# Fitting a minibinder to a glutamine amidotransferase domain

A histidine, followed in its loop by a proline and a glutamate, marked the site on this target, a glutamine amidotransferase domain-containing protein from Actinomycetota. Beside it lay a strand and a helix, approached by a 77-residue minibinder.

Target sequence: MCLGHELIAAELGLELVRKARPYQGAQERIDLFGRAETVGFYNSYAAHCPDRTADRLALRHVEVSRDGGSGEVHALRGPGFAGVQFHPESVLSLNGAEITAELLAAVHV

Starting binder: ESEKERIERFFKKLFEEAEKKGVKKEKTRILVLNFSAKFDSEEEAEEFFKKFSDNVKIVRIREEDDGTMILTLVIIN

Computed backbone of the complex, before any changes:
């Protein structure tokens, strides 16, 4: 059984919504778990996580990194796992490998 | 630099940075990543990614109109 970020979001009860942005790669500056990062996205759908859902997930030790306005999920992490929606290898993602290594290091096992 | 070369460089750097941060191999972690690249087949893509980790699975492939594959990987460390 294999889990993708979108599949993990569905298993956690997050709503998947079609993005209105251009369908060819988008570079965004995001707040990633408290740090400003510049990353590239290629996805047509994203999970959305309102405050109530984020609070419920925190009780299950799942932390969600999301846009403060729209609630769009950019990344999540929990016991033994992490996942990102952006493409860390993309030329649009600055410091993608370092960001990914920090996520791995922060995962509690 | 080609898409595949970017992915190769990403994994090399990822493993280097993880080692610097003290990520221990005896602790199992699941990492979900997305990549964008062109492959001639799903089989080629699977063979390409296996060289970075023995325990990697491509769990989703979406092909764009220009032949680019958007691949979602689950990596079990």
């Amino acid at each position: 059984m294999c889990l993708g970020h979108e599949l993990i979001a569905a298993e956690l009860g997050l709503e998947l919504v079609r993005k209105a942005r251009p369908y060819q790669g988008a570079q965004e500056r995001i707040d990633l778990f408290g740090r400003a990062e510049t990353v590239g996205f290629y996805n047509s759908y994203a999970a959305h996580c309102p405050d109530r859902t984020a609070d419920r997930l925190a009780l299950r030790h799942v932390e969600v990194s999301r846009d403060g306005g729209s609630g769009e999920v950019h990344a999540l992490r929990g016991p033994g796992f992490a996942g990102v929606q952006f493409h860390p290898e993309s030329v649009l993602s600055l410091n993608g490998a370092e960001i990914t290594a920090e996520l791995l290091a922060a995962v509690h096992v | 630099e080609s898409e595949k070369e970017r992915i190769e460089r990403f994994f090399k750097k990822l493993f280097e940075e993880a080692e610097k941060k003290g990520v221990k191999k005896e602790k199992t972690r699941i990492l979900v990543l997305n990549f964008s690249a062109k492959f001639d087949s799903e089989e080629e893509a699977e063979e390409f990614f296996k060289k970075f980790s023995d325990n990697v699975k491509i769990v989703r492939i979406r092909e764009e109109d220009d032949g680019t594959m958007i691949l979602t990987l689950v990596i079990i460390n």

All structures and binding changes described here came from computation, not laboratory measurement.

At the start, the binder's first strand paired with the target's backbone from Gly80 to Val84, while its first helix lay across the target's Pro88–Glu89 loop and the helix beyond. Each design was made from, and compared with, the best so far, called the parent. Mutated positions belong to the binder, and their contact partners to the target.

## Design 1

The mutations p.Glu3Tyr and p.Leu14Val altered the first helix, where Glu3 had no steady partner and Leu14 rested on the target's Thr100 and Ala101. When both were introduced, predicted binding weakened greatly.

Tyr3 found no partner either, and Val14 exchanged Ala101 for Ala97. A shorter, β-branched residue may have fitted poorly between the helices, though its effect was not isolated.

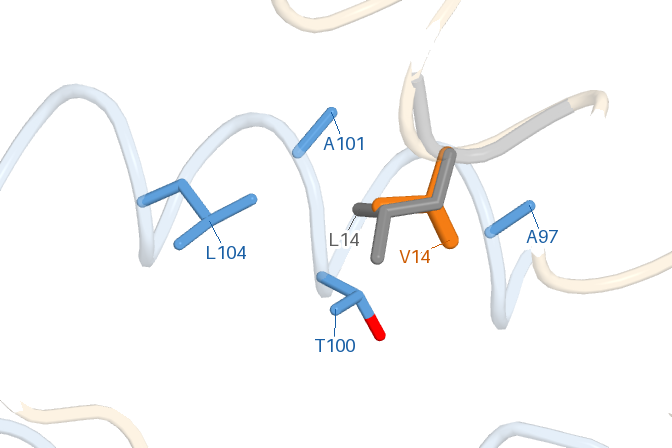
The p.Leu14Val site with target Ala97, Thr100 and Ala101, showing the old side chain in gray, the new in orange and target residues in blue. The close-ups each come from a single predicted structure, whose polar contacts are dashed; the discussion ignores those that don't recur across predictions.

## Design 2

Three first-strand residues changed through p.Arg29Ile, p.Ile30Val and p.Leu31Phe. Arg29 had hydrogen-bonded to the target's Leu104 backbone and touched Val107 and Val109, Ile30 had met Phe81, and Leu31 had met Ala82 and Thr100. The variant was predicted to be less able to bind.

Phe31 added Leu103 and Leu104, but Val30 left Phe81 and Ile29 lost the hydrogen bond. Extra nonpolar contact apparently did not make up for the losses.

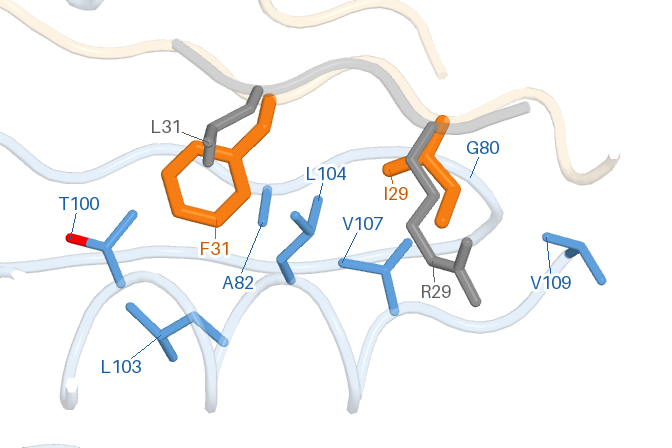
The p.Leu31Phe and p.Arg29Ile sites with target Ala82, Thr100, Leu103, Leu104 and Val107.

## Design 3

This design combined p.Phe10Leu, p.Thr28Tyr and p.Ile70Val. Helical Phe10 had nestled among the target's Pro88, Glu89, Gly96, Ala97 and Thr100; Thr28 had grazed Gly80 and Val109, and Ile70 had touched His87. With these mutations, the binder's predicted hold loosened drastically.

No reliable bound arrangement emerged. Losing the ring that bridged the target's loop and helix was a plausible, unproven cause.

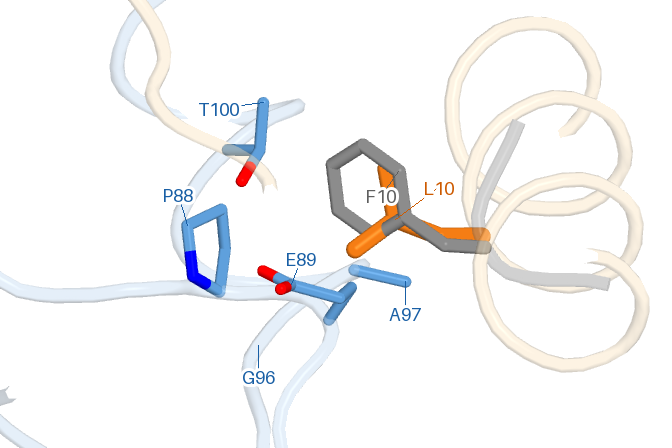
The p.Phe10Leu site with target Pro88, Glu89, Gly96, Ala97 and Thr100.

## Design 4

In the first strand, p.Leu33Met replaced a leucine that skimmed the target's Val84, Pro88 and Thr100, and p.Ser36Leu replaced a serine whose backbone bonded to Glu89. The modelled complex bound about as tightly as the parent's, so the parent stayed.

Met33 settled on Pro88, and Leu36 reached Tyr42 and His87. The binder's Asn34, however, lost its bonds to the target's Val84 and Gln85 while gaining one to His87, perhaps offsetting the added packing.

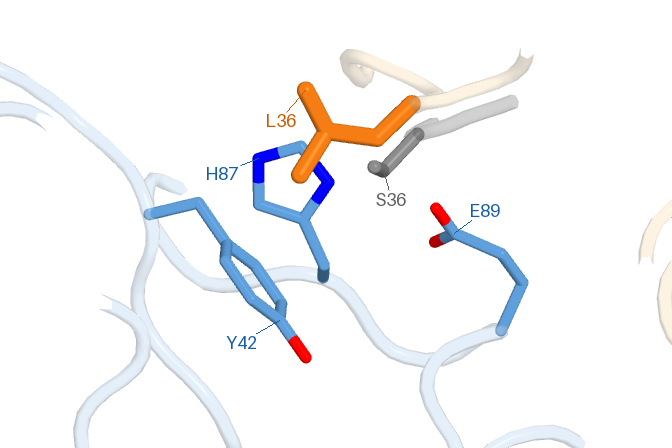
The p.Ser36Leu site with target Tyr42, His87 and Glu89.

## Design 5

The mutations were p.Lys13Pro, p.Glu17Ala and p.Thr28Val. On the first helix, Lys13 had touched the target's Ala97 and Glu17 had sat against like-charged Glu98; Thr28 made only glancing contacts. The computed verdict on binding was strongly unfavorable.

The binder could not be placed with confidence. Proline, which cannot donate a helical hydrogen bond, probably distorted the helix and masked any benefit of relieving repulsion.

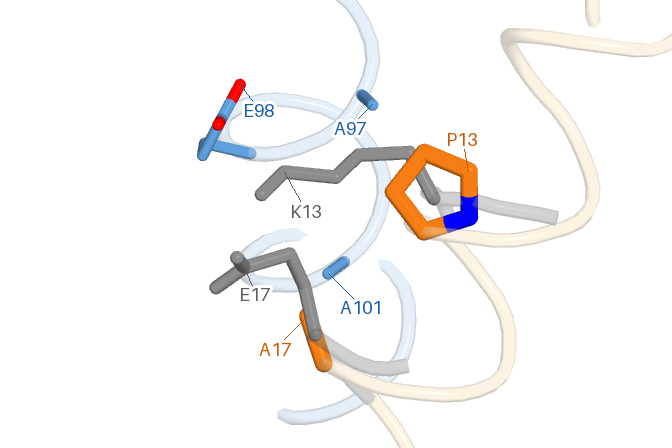
The p.Glu17Ala and p.Lys13Pro sites with target Ala97, Glu98 and Ala101.

## Design 6

Here p.Lys27Trp changed a loop residue touching the target's Val109, and p.Phe35His changed a strand residue lying on Glu89. Once these were introduced, predicted binding fell sharply.

His35 hydrogen-bonded to Glu89, but Trp27 had no steady partner and the binder shifted. Its Asn34 lost the bond to the target's Val84, and its Ile70 left His87. One new polar contact seemingly could not compensate for the altered seating.

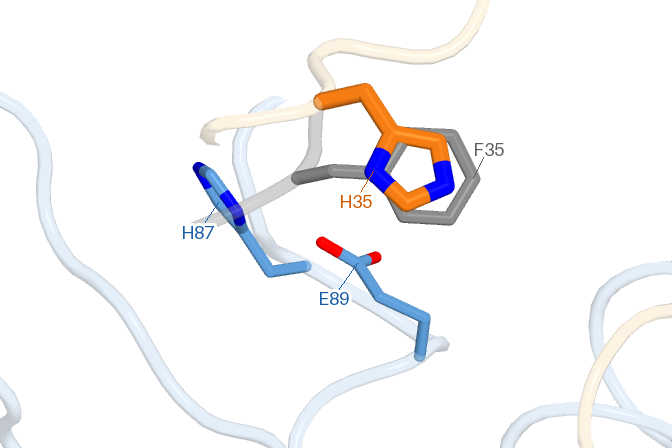
The p.Phe35His site with target His87 and Glu89.

## Design 7

The mutations p.Lys27Met, p.Leu31Ala and p.Val74Thr replaced residues touching, respectively, the target's Val109, its Ala82 and Thr100, and its Leu3. This variant was expected to bind less well.

Met27 had no stable contact, Ala31 reached only Leu104, and Thr74, on the third strand, merely brushed Leu3. Thinner nonpolar packing was the likely cost.

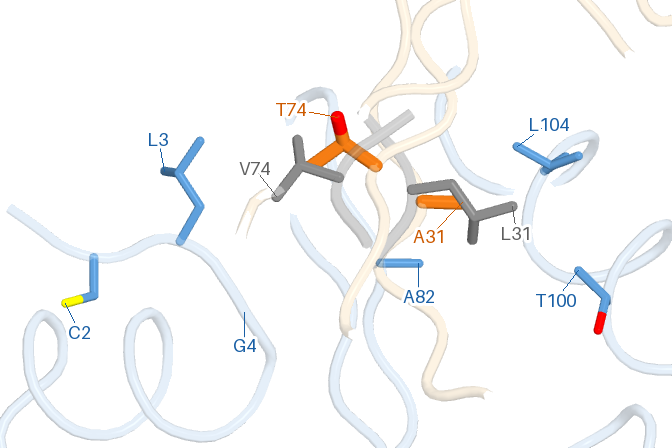
The p.Leu31Ala and p.Val74Thr sites with target Leu3, Ala82, Thr100 and Leu104.

## Design 8

The first strand received p.Ile30Thr, p.Asn34Asp and p.Ser36Leu. Ile30 had touched the target's Phe81, Asn34 had bonded to the Val84 and Gln85 backbone and leaned on His87, and Ser36 had bonded to Glu89. With this trio, the predicted hold tightened, and the design became the parent.

Thr30 gave up Phe81 but stayed paired with Gly80 and Ala82. Asp34 turned to the Gly4 and His5 backbone, where the target's first helix began, and its own backbone bonded to His87. Leu36 covered Tyr42 and His87. Helix starts offer free amide groups to acceptors such as aspartate, which may have complemented the leucine's packing, but no single mutation could be credited.

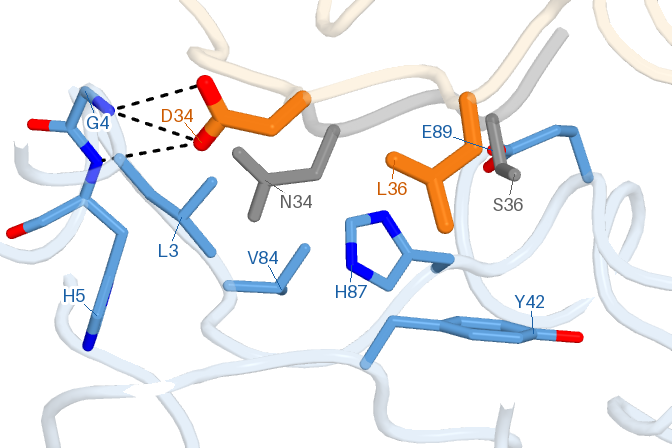
The p.Asn34Asp and p.Ser36Leu sites with target Gly4, His5, Tyr42, His87 and Glu89.

## Design 9

The mutations p.Arg6Ser and p.Arg29Ile removed two arginines that bonded to the target's backbone, Arg6 at Glu89 and Arg29 at Leu104 and Val107. The resulting complex was predicted to bind less tightly than the parent's.

Ser6 scarcely reached the target, while Ile29 packed against Leu104 and Val107 without bonding. Serine probably lacked the reach, and isoleucine a side-chain donor, to serve those carbonyls.

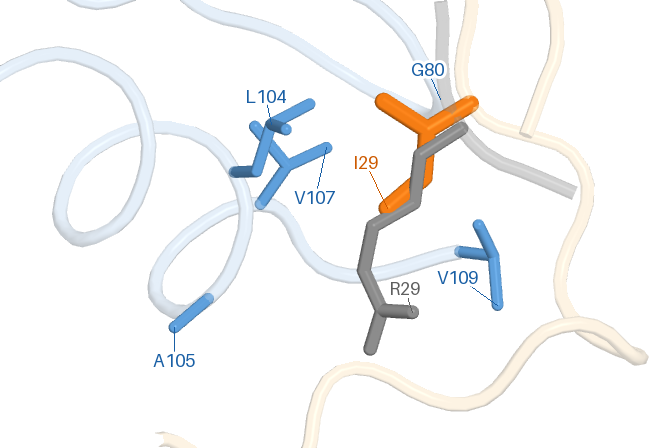
The p.Arg29Ile site with target Leu104, Ala105, Val107 and Val109.

## Design 10

This design carried p.Val32Ile, p.Leu33Phe and p.Asp66Glu. Val32 had touched the target's Gly4 and Ile8 and paired with Ala82, Leu33 had touched Pro88, and Asp66 had no steady partner. The predicted verdict was neutral, leaving the parent in place.

Ile32 left Gly4 but added backbone pairing with Val84, Phe33 spanned Val84 and Pro88, and Glu66 remained free. This stretch of strand appeared to tolerate larger nonpolar residues.

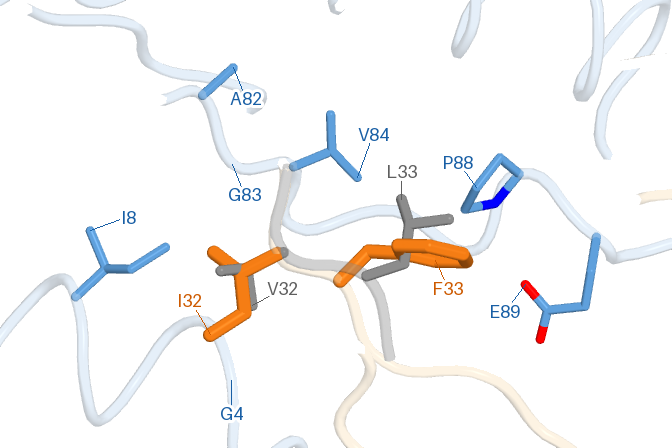
The p.Val32Ile and p.Leu33Phe sites with target Ile8, Ala82, Val84 and Pro88.

## Design 11

The conservative mutations p.Thr28Ser and p.Arg62Lys affected marginal contacts, with the target's Gly80 and Val109 and with its Met1 and Cys2, respectively. When they were introduced, modelled binding weakened.

Ser28 grazed only Val109 and Lys62 only Met1, while the binder's Asp34 lost its bond to the target's His5. These small changes did not clearly explain the result.

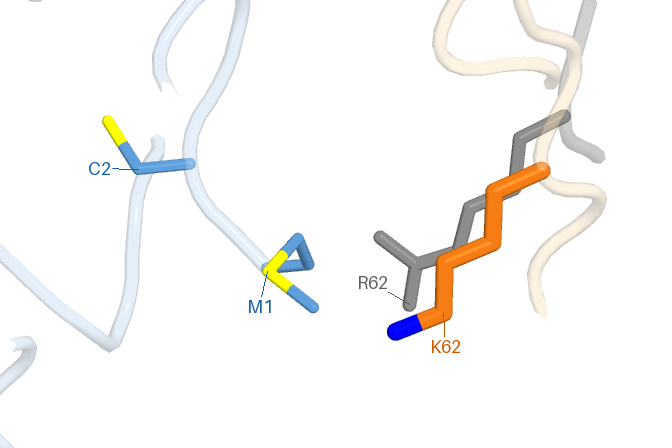
The p.Arg62Lys site with target Met1 and Cys2.

## Design 12

At opposite ends of the first strand, p.Arg29Glu replaced the arginine bonded to the target's Leu104 and Val107, and p.Leu36Phe replaced the leucine on Tyr42 and His87. The variant was predicted to be a poorer binder.

Glu29 bonded instead to His108 and the Val109 backbone. Phe36 kept both packing partners but lost the backbone bond to Glu89. Carbonyls at a helix end suit a positive donor, so the charge reversal may have contributed.

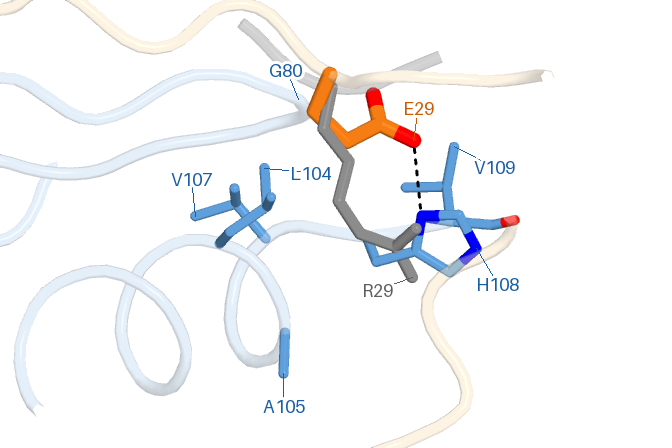
The p.Arg29Glu site with target Leu104, Val107, His108 and Val109.

## Design 13

The mutations were p.Phe10Met, p.Leu14Ile and p.Arg29His. Phe10 had spanned the target's Pro88, Glu89, Ala97 and Thr100, Leu14 had met Thr100 and Ala101, and Arg29 had bonded to Leu104 and Val107. With these changes, the computed hold loosened greatly.

Met10 exchanged Thr100 for Gly96, and His29 merely touched Val107. Ile14 traded Ala101 for Ala97, as valine had, suggesting that side-chain shape mattered beyond hydrophobicity.

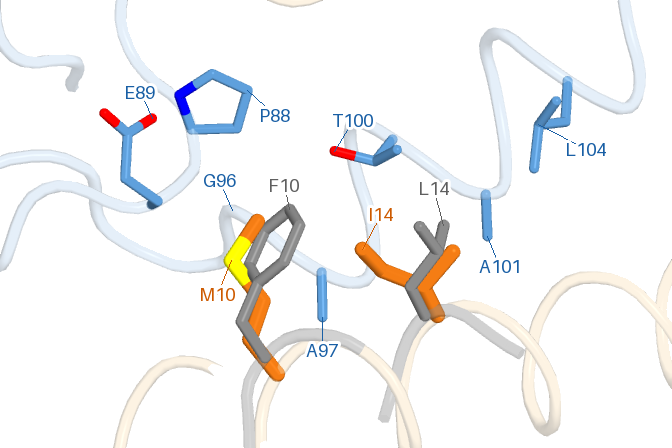
The p.Phe10Met and p.Leu14Ile sites with target Pro88, Glu89, Ala97, Thr100 and Ala101.

## Design 14

The strand mutations p.Leu33Met and p.Phe35Ala replaced residues resting on the target's Pro88 and Glu89, respectively. This complex was predicted to bind more tightly than the parent's, and the design took over as parent.

Met33 reached both Pro88 and Glu89, and Ala35 still touched Glu89. Elsewhere, the binder's Arg6 regained the target's Val91, its Phe10 regained Gly96, and its Arg29 added a bond to Ala105. Removing the ring may have made room for flexible methionine, which had brought no net gain in design 4, but neither mutation was tested alone.

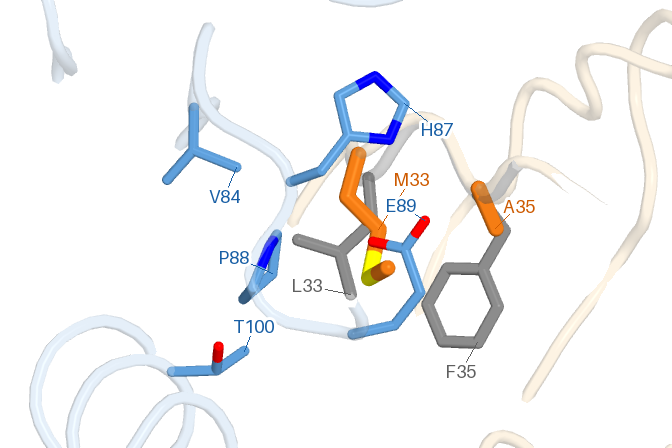
The p.Leu33Met and p.Phe35Ala sites with target His87, Pro88 and Glu89.

## Design 15

Here p.Asp34Asn was paired with p.Ala45Val. Asp34 had touched the target's Cys2 and bonded to Leu3, Gly4 and His87; Ala45, in the second helix, had no steady partner. The computed binding verdict was neutral, and the parent was retained.

Asn34 kept only the Gly4 bond, and Val45 stayed clear of the target. An uncharged acceptor apparently sufficed, arguing against charge as the source of the earlier predicted gain.

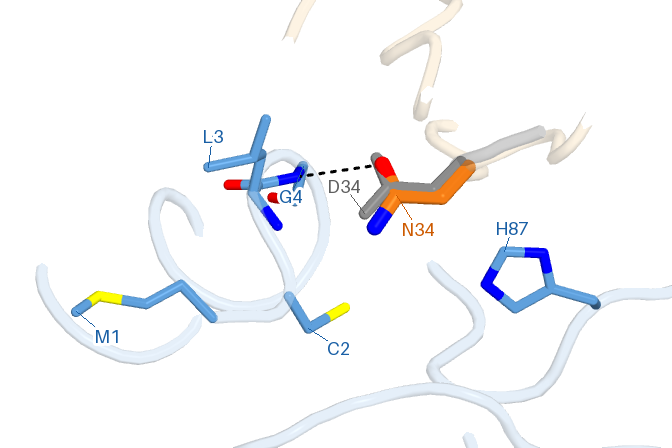
The p.Asp34Asn site with target Cys2, Leu3, Gly4 and His87.

## Design 16

The mutation p.Phe10Arg replaced the ring between the target's Pro88 and Thr100, while p.Leu36Phe replaced the leucine over Tyr42 and His87. When both were introduced, predicted binding deteriorated severely.

No dependable placement was found. A charged group probably suited the largely nonpolar seat of Phe10 poorly, although Phe36 may have shared the blame.

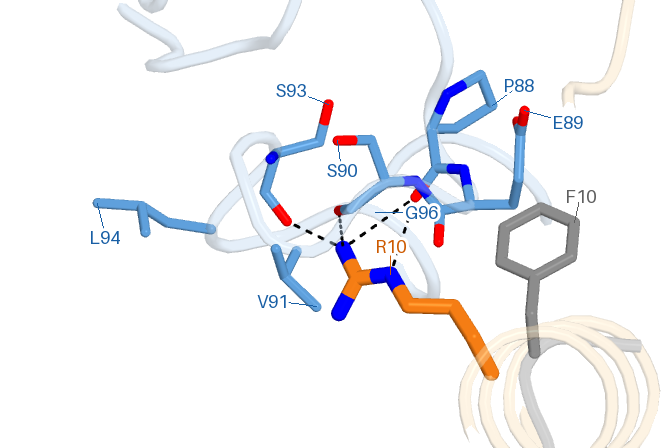
The p.Phe10Arg site with target Pro88, Glu89, Val91 and Gly96.

## Design 17

This design joined p.Asp54Lys, at a loop position with no steady partner, to p.Arg62Val, at a second-strand position touching the target's Leu3. The variant was predicted to be about as able to bind as the parent, and was not kept.

Lys54 remained free and Val62 still met Leu3, suggesting that this contact did not require a charge.

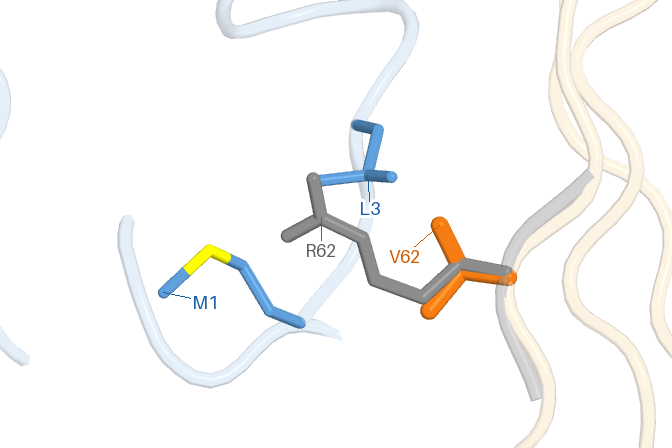
The p.Arg62Val site with target Met1 and Leu3.

## Design 18

The mutations p.Phe10Ala and p.Asp34Ser shortened two residues. Phe10 had bridged the target's Pro88 loop and Thr100 helix, while Asp34 had bonded to Leu3, Gly4 and His87. With both, the predicted hold slackened greatly.

Ala10 touched only Glu89, and Ser34 retained only the backbone bond to His87. Neither seemed long enough to fill its site.

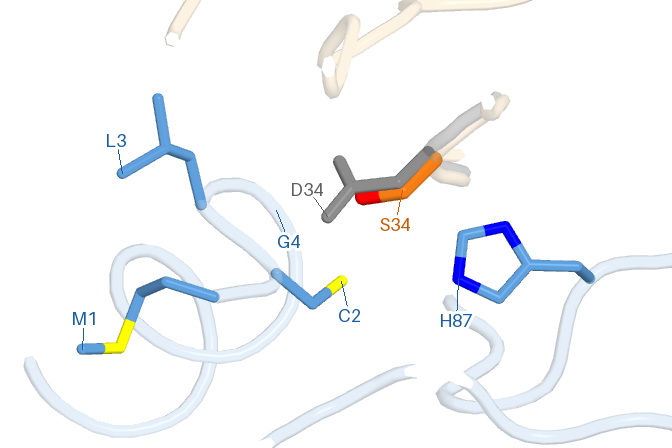
The p.Asp34Ser site with target Cys2, Leu3, Gly4 and His87.

## Design 19

The mutations were p.Lys21Arg, p.Leu36Ser and p.Ile75Met. Helical Lys21 had lain on the target's Ala101, Glu102 and Ala105, Leu36 had covered Tyr42 and His87, and Ile75 had skimmed Thr100 and Leu104. The modelled complex bound less tightly than the parent's.

Arg21 formed a salt bridge with Glu102, but Ser36 left Tyr42 and His87, and Met75 had no steady contact. An ion pair at the edge probably could not repay the lost packing.

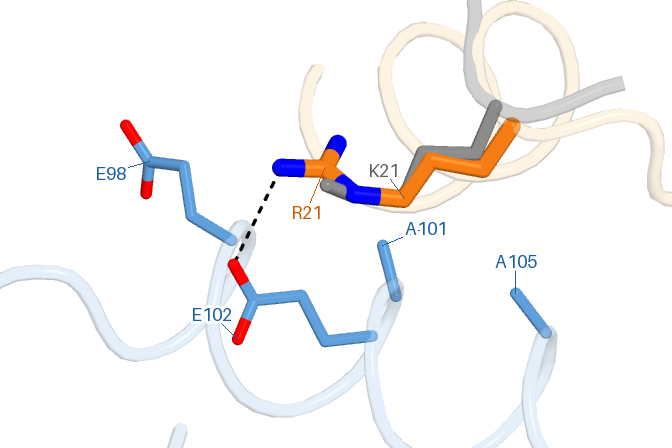
The p.Lys21Arg site with target Ala101, Glu102 and Ala105.

## What the predictions favored

Design 14 was the best overall, carrying p.Ile30Thr, p.Leu33Met, p.Asn34Asp, p.Phe35Ala and p.Ser36Leu. Its interface was modelled with confidence, and its predicted binding was far better than that of the starting binder.

Final binder: ESEKERIERFFKKLFEEAEKKGVKKEKTRTLVMDALAKFDSEEEAEEFFKKFSDNVKIVRIREEDDGTMILTLVIIN

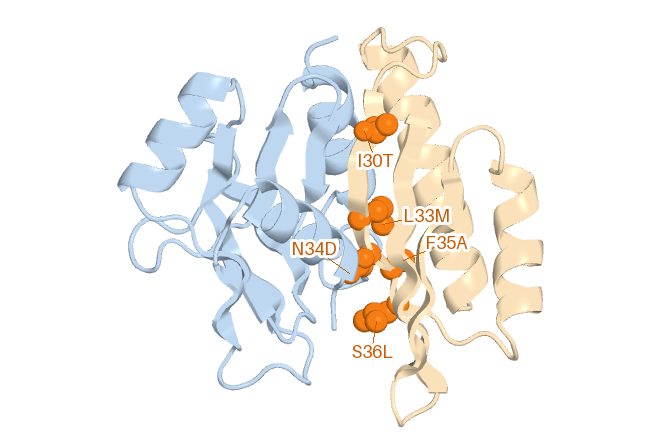
The whole final complex, with the target in pale blue, the binder in pale orange and side chains differing from the start as orange spheres.

Because mutations came in groups, the preferences at individual positions remained inferences. On the binder's helix, the predictions favored Phe10 wedged between the target's Pro88 and Thr100, with Leu14 on Thr100 and Ala101. On its strand, they favored Arg29 donating hydrogen bonds to the end of the target's helix, backbone pairing through positions 30 and 32, and Leu31 against Ala82 and Thr100. Further along, they favored Met33 with a small Ala35 by the target's Pro88 and Glu89, an aspartate or asparagine at 34 to accept a bond from Gly4, and Leu36 over Tyr42 and His87.

The predictions disfavored designs that replaced the binder's Phe10 or Arg29, put a β-branched residue at 14, introduced proline into the first helix, or exchanged Leu31 or Leu36 for something much smaller or aromatic.